The target is a ribosomal protein eL8/eL30/eS12/Gadd45 domain-containing protein from Lactobacillaceae; the sequence shown may be only one domain of it. Proteins of this broad family are best known for binding RNA.

Target sequence: MTPIQQAEQLLGLARRAGKLTTGEGFVLTAIRDGSAKLVMLASDTAKNTTKTISDKSSFYEVPLSTALTRDQLSNAIGALRSVVAVTDSGFAKKLIKLLT

The site considered here combines helical residues (Thr50, Lys51, Ser54, Asp55, Ser57, Ser58, Phe59, Ile96 and Leu99) with loop residues (Glu61 to Ala67, and Thr100). It is a mixed surface: small hydroxyl-bearing side chains and two acids, Asp55 and Glu61, lie near greasy patches formed by Pro63, Leu64, Ile96 and Leu99.

The binder is a nanobody, numbered sequentially along the chain shown rather than by an antibody scheme.

Starting nanobody sequence: QVQLVESGGGLVQAGGSLRLSCAASGRITDNMIYGWFRQAQGKEREFVATISAKLGSTYYTNSVKGRFTISRDDATNTVYLQMNSLKPEDTAIYYCAAIDTSVWRPRMREEDVDYWGQGTQVTVSS

In silico complex, binder last:
Amino acid sequence: MTPIQQAEQLLGLARRAGKLTTGEGFVLTAIRDGSAKLVMLASDTAKNTTKTISDKSSFYEVPLSTALTRDQLSNAIGALRSVVAVTDSGFAKKLIKLLT
Amino acid sequence: QVQLVESGGGLVQAGGSLRLSCAASGRITDNMIYGWFRQAQGKEREFVATISAKLGSTYYTNSVKGRFTISRDDATNTVYLQMNSLKPEDTAIYYCAAIDTSVWRPRMREEDVDYWGQGTQVTVSS
């Protein structure tokens, strides 16, 4: 299994464990309040959204991954999403290791 | 392999400006994250600024915010550090750094750096 496929499975586990926040507005809130430990931003996300999310993650020093496309991210979590925040440090650390 | 070659260092009076360049060559990917570190005599190397090639996002250490600007020319794979309002405490060897990773971390950590340049001296006189 590739690191990308492992990350997709781990995202599914994180979703089932209640450790994901989805939706741009909710993700931005999680970045600002420190609950976001890693942001997954789909590589093919619209320019405006990409800038908004990456600027916030940079300001609040939250790691951001662009390793997955929208289709990959959506399939991994079972919902149509371009951006997801991982709110558990354990899942975030494992995902970062796989995606680096 | 990626090679990083810095240039543009020199002697400048306090309040002056200097622009450093870092030419990147070799196996450059879309996921390159570039940074500048500096090392003053007798001190540990410290993070200055970073830029994501893919995202264009930047991040700066607090002591240089508003004075330094990191930028990148995609066509030439050259990273720049524009240093304005220079102070004697900016005196250091400046190193270009790069990481090949799909994960953007705003504050680049020295232990994560994959490639280093050889450094260029910046001296700011009073």

Two of its loops met the target. In CDR2, binder Ser57 hydrogen-bonded to target Ser54, and binder Tyr59 both hydrogen-bonded to and lay against target Glu61. In CDR3, binder Ser102 met target Thr66, Ala67 and Leu99; binder Val103 sat on target Ile96 and Leu99; binder Trp104 reached target Ser58 and Leu64; binder Arg105 touched target Pro63 and Ile96; and binder Pro106 rested on target Ser58 and Glu61. All structures and binding effects described here were computed, not measured.

Round 1 introduced the mutation W104Y in CDR3. It was predicted to bind better than the parent sequence, and was carried forward. Binder Trp104 had hydrogen-bonded to target Ser58, lain against target Leu64 and paired with it backbone to backbone. Binder Tyr104 kept both hydrogen bonds but rested on target Ser58 instead. Nearby, binder Ser57 gained hydrogen bonds to target Asp55 and the backbone of target Ser54. A smaller aromatic ring with a hydroxyl group probably suited this polar spot.

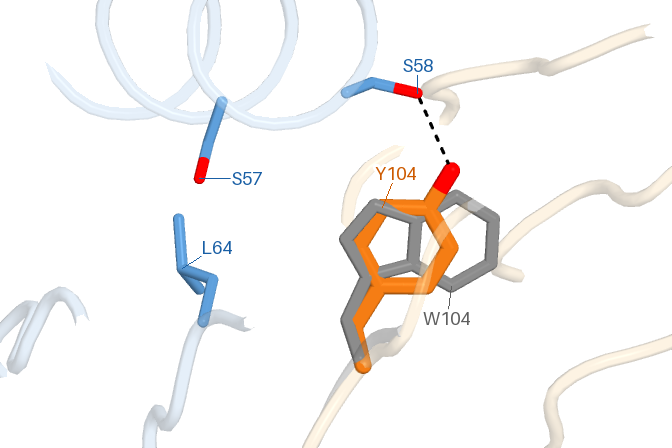
W104Y beside target Ser57, Ser58 and Leu64, with the old side chain in gray, the new one in orange and the target's residues in blue. These views use one predicted model apiece and draw its polar contacts as dashes; a bond that most other predictions lack is treated as absent in the text.

In round 2 the mutation was V103I, also in CDR3. It was predicted to be harmless, with binding about the same, and the parent sequence stayed as it was. Binder Val103 had sat against target Ile96 and Leu99; binder Ile103 held both contacts and added target Ser65. The two side chains are alike in their greasy character, which may be why so little changed.

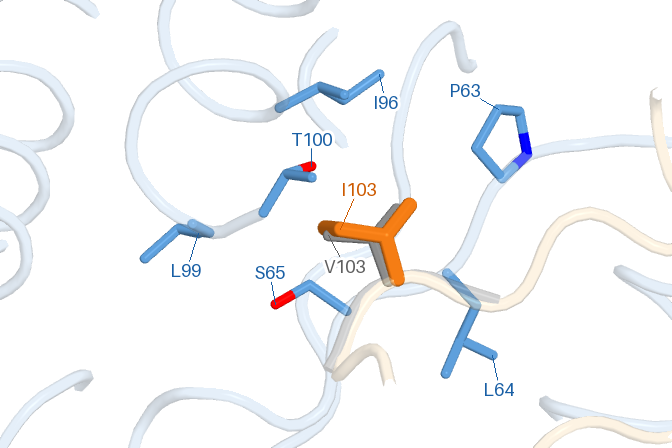
V103I beside target Pro63, Leu64, Ser65, Ile96, Leu99 and Thr100.

Round 3 carried P106H, near the far end of the CDR3 contact region. The mutation was predicted to be severely harmful and was not kept. Binder Pro106 had rested on target Ser58 and Glu61. Binder His106 made more contacts, including hydrogen bonds to target Ser57 and to the backbones of target Ser57 and Val62. Meanwhile, binder Tyr104 lost its contacts with target Ser58, and binder Ser57 lost its hydrogen bond to target Asp55. The larger, polar ring possibly cost more among its neighbors than it gained for itself.

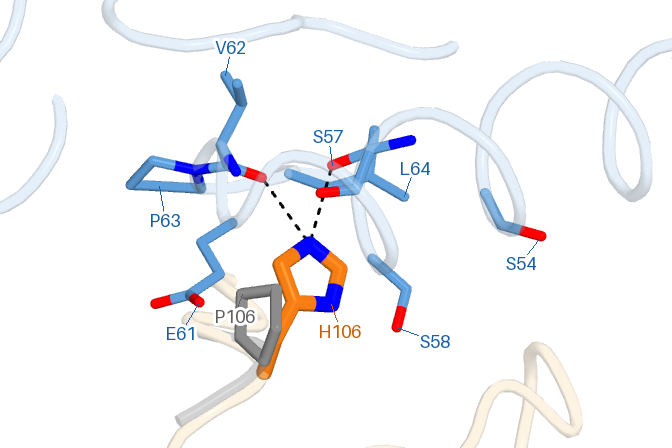
P106H beside target Ser54, Ser57, Ser58, Glu61, Val62, Pro63 and Leu64.

The mutation in round 4 was Y59F, in CDR2. This change was predicted to be helpful, and it joined W104Y in the parent sequence. Binder Tyr59 had hydrogen-bonded to target Glu61 as well as lying against it; binder Phe59 kept only the second contact. Losing a hydrogen bond does not itself explain a gain, but the result suggests that the ring mattered more here than its hydroxyl group.

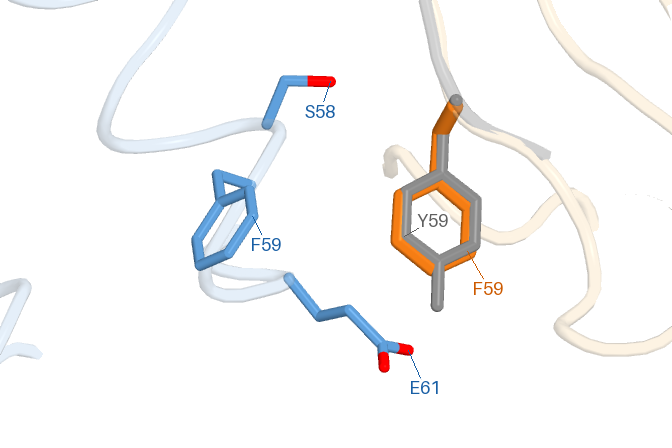
Y59F beside target Ser58, Phe59 and Glu61.

L55I, in CDR2, was the mutation of round 5. It was predicted to bind far worse, so binder Leu55 was retained. That leucine had lain against target Ser54, whereas binder Ile55 turned up against target Leu64. Binder Ser57 lost its hydrogen bonds to target Asp55 and the backbone of target Ser54, and binder Tyr104 no longer rested on target Ser58. Both side chains are greasy and similar in size, so polarity cannot account for the result; the disturbed neighbors may.

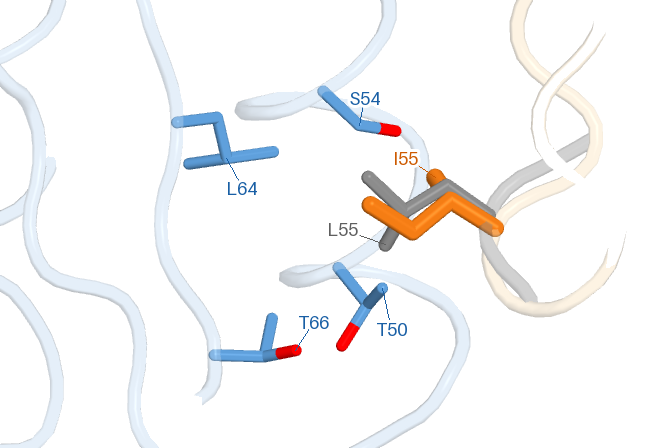
L55I beside target Thr50, Ser54, Leu64 and Thr66.

Round 6 tested D100E at the start of the CDR3 segment discussed here. The mutation was predicted to be harmless, leaving binding about the same and the parent sequence unchanged. Neither binder Asp100 nor binder Glu100 had a steady contact with the target. With the negative charge preserved and no partner to lose, little effect would be expected.

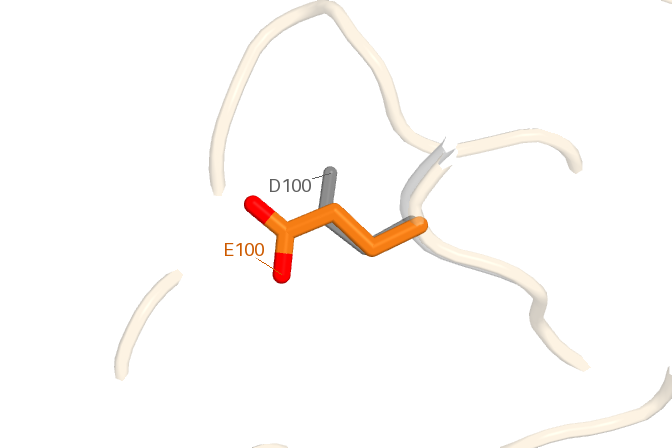
D100E, with no target residue close enough to be drawn.

Round 7 returned to position 106 with P106L. The prediction was again strongly harmful, and the parent sequence kept its proline. Binder Pro106 lay on target Ser58 and Glu61, but the model gave no reliable placement for binder Leu106, so its contacts cannot be compared. Since leucine is also greasy, loss of hydrophobic character alone seems an unlikely cause.

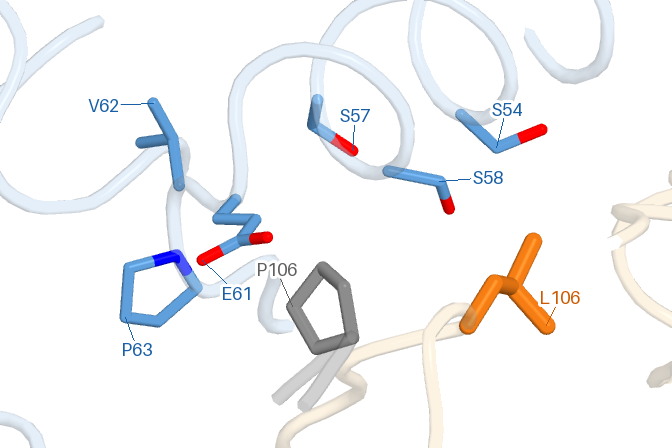
P106L beside target Ser54, Ser57, Ser58, Glu61, Val62 and Pro63.

In round 8 the CDR2 mutation F59L replaced an aromatic side chain with an aliphatic one. It was predicted to bind worse and was dropped. Binder Phe59 and binder Leu59 both lay against target Glu61, so the listed contacts do not separate them. Together with the earlier result for Y59F, this hints that an aromatic ring is worth keeping at this position.

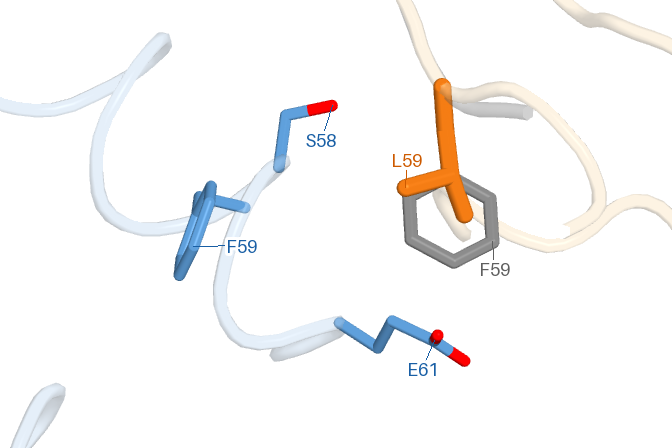
F59L beside target Ser58, Phe59 and Glu61.

Round 9 placed a lysine in the middle of CDR3 through V103K. This mutation was predicted to be severely harmful, and binder Val103 stayed. The valine had sat against target Ile96 and Leu99; the lysine could not be positioned with confidence. A plausible reason is that a charged side chain is poorly matched to these two greasy residues.

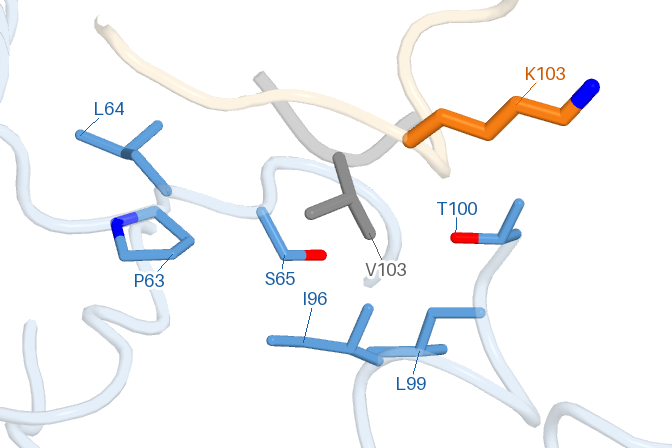
V103K, laid onto the earlier design's pose, beside target Pro63, Leu64, Ser65, Ile96, Leu99 and Thr100.

Two mutations came together in round 10: F59K in CDR2 and R105L in CDR3. The pair was predicted to bind far worse and was not adopted. Binder Phe59 had lain on target Glu61, while binder Lys59 made only a marginal approach to target Ser58. Binder Arg105 had touched target Pro63 and Ile96; binder Leu105 kept only the proline. Binder Ser57 also lost all its hydrogen bonds to target Ser54 and Asp55. Because the mutations were made together, the harm cannot be divided between them.

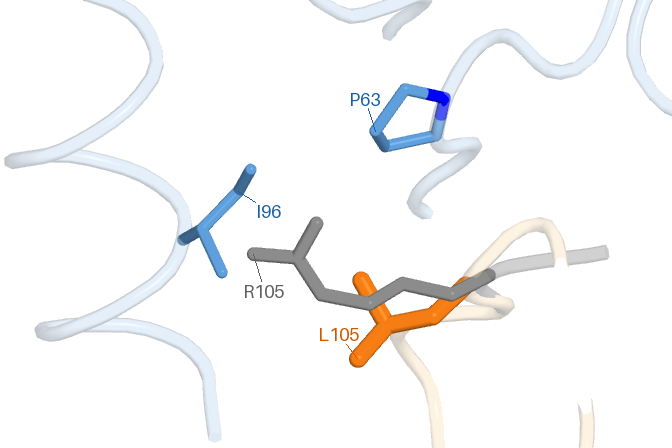
R105L beside target Pro63 and Ile96.

Round 11 brought Y104S, at the CDR3 position altered in round 1. The mutation was predicted to be strongly harmful, and the tyrosine remained. Binder Tyr104 had hydrogen-bonded to target Ser58 and lain against it; binder Ser104 kept only the backbone pairing with target Leu64. Binder Ser57 again lost its hydrogen bonds to target Ser54 and Asp55. Serine has a hydroxyl group but is probably too small to replace the aromatic side chain.

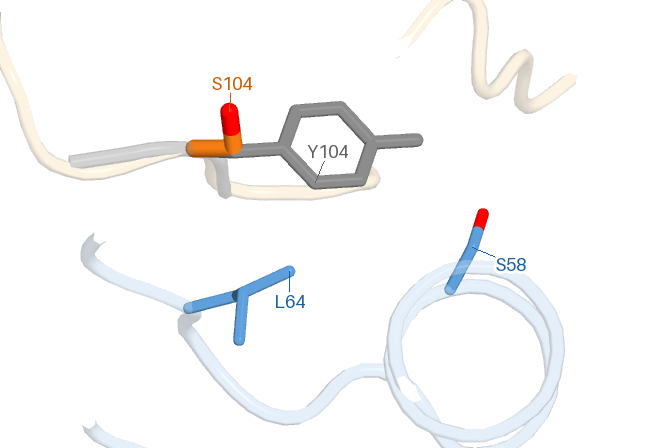
Y104S beside target Ser58 and Leu64.

S102E, in CDR3, was the mutation of round 12. Its predicted effect was harmless, with binding about the same, and the parent sequence did not change. Binder Ser102 had paired with target Thr66 backbone to backbone, lain against target Ala67 and hydrogen-bonded to the backbone of target Leu99. Binder Glu102 instead made a backbone hydrogen bond to target Ser65 and lay on target Ala67 and Leu99. These gains and losses may have roughly balanced.

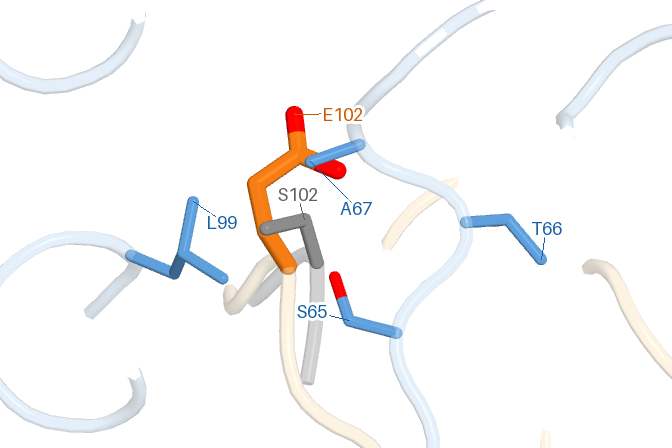
S102E beside target Ser65, Thr66, Ala67 and Leu99.

Round 13 combined two neighboring CDR2 mutations, S57T and T58D. Together they were predicted to be helpful, and both entered the parent sequence. Binder Ser57 had hydrogen-bonded to target Ser54, including its backbone, and to target Asp55. Binder Thr57 kept the bond to target Asp55 and lay against target Ser54. Binder Thr58 had made a backbone hydrogen bond to target Ser58, which binder Asp58 gave up for a slight contact. Elsewhere, binder Leu55 moved from target Ser54 to target Leu64, and backbone hydrogen bonds appeared from binder Gly56 to target Lys51 and from binder Ser102 to target Ser65. Those new contacts may have helped, but neither mutation can be credited alone.

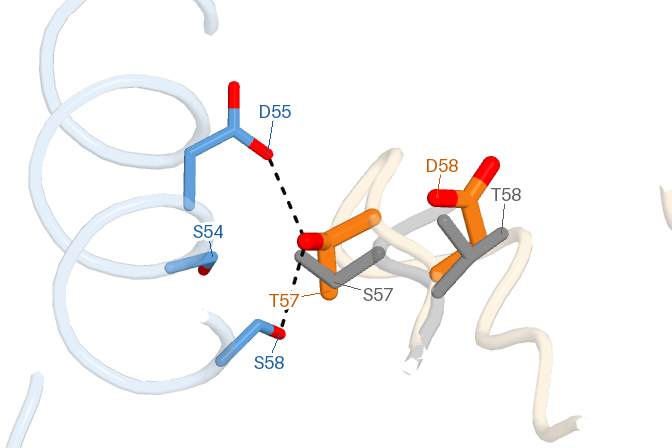
S57T and T58D beside target Ser54, Asp55 and Ser58.

With S102L, round 14 put a larger, greasy side chain at position 102. The mutation was predicted to be harmless, binding about as well as the parent sequence, which was left alone. Binder Ser102 and binder Leu102 shared the backbone hydrogen bond to target Ser65 and the contact with target Ala67. The leucine also lay on target Leu99 and paired with its backbone, but lost the pairing with target Thr66. Extra greasy contact possibly offset that loss.

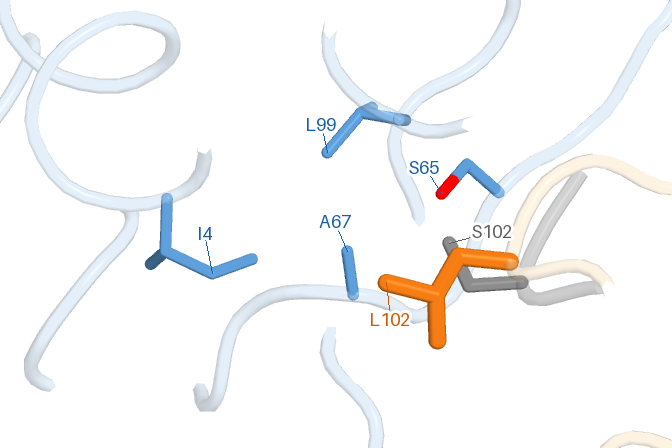
S102L beside target Ile4, Ser65, Ala67 and Leu99.

Round 15 joined L55K in CDR2 to P106A in CDR3. The double mutant was predicted to bind far worse, and neither change was kept. Binder Leu55 had rested on target Leu64, and binder Pro106 on target Ser58 and Glu61. Neither replacement was placed reliably by the model. Lysine's charge is a doubtful match for a leucine, but the separate contributions remain unknown.

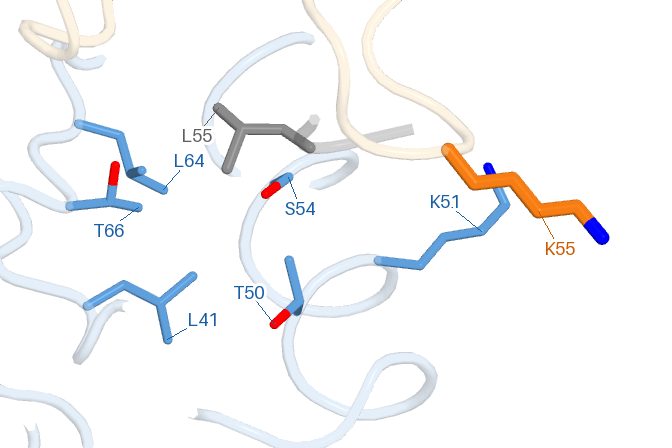
L55K, laid onto the earlier design's pose, beside target Leu41, Thr50, Lys51, Ser54, Leu64 and Thr66.

The mutation in round 16 was S102F. It too was predicted to be harmless, with no clear change in binding, so binder Ser102 was kept. Binder Phe102 retained the backbone hydrogen bond to target Ser65 and the contact with target Ala67. It exchanged the backbone pairing with target Thr66 for one with target Leu99, which it also lay against. As with the leucine, added greasy contact may have compensated for what was lost.

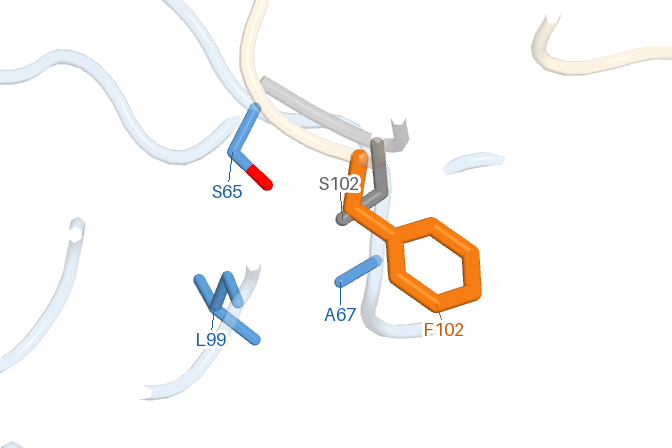
S102F beside target Ser65, Ala67 and Leu99.

The best design overall was therefore the parent sequence set in round 13, carrying W104Y, Y59F, S57T and T58D. It was predicted to bind far better than the starting nanobody.

Final nanobody sequence: QVQLVESGGGLVQAGGSLRLSCAASGRITDNMIYGWFRQAQGKEREFVATISAKLGTDFYTNSVKGRFTISRDDATNTVYLQMNSLKPEDTAIYYCAAIDTSVYRPRMREEDVDYWGQGTQVTVSS

Its modelled interface was confident, and also included a salt bridge between binder Arg107 and target Glu61.

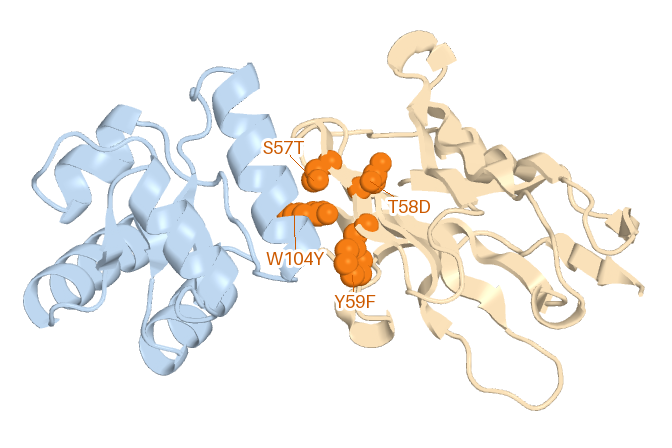
The whole final complex, with the target in pale blue, the binder in pale orange and the side chains that differ from the start as orange spheres.

Overall, the predictions favored a nanobody that met this target through both CDR2 and CDR3. Position 104 called for an aromatic side chain, with tyrosine preferred to tryptophan and serine far too little. Position 59 also favored an aromatic ring, phenylalanine above tyrosine or leucine. Position 103 needed a greasy side chain against target Ile96 and Leu99; valine and isoleucine served equally, and lysine was to be avoided. Leucine was preferred to isoleucine at position 55, and proline to histidine or leucine at position 106. Lysine at 55 and alanine at 106 were tested only together, so their separate effects stay open, as do those of lysine at 59 and leucine at 105. Threonine at 57 with aspartate at 58 was favorable as a pair. Position 102 tolerated small, charged, greasy and aromatic side chains alike, and position 100 accepted either acid, so neither offered an evident route to improvement among the changes tested.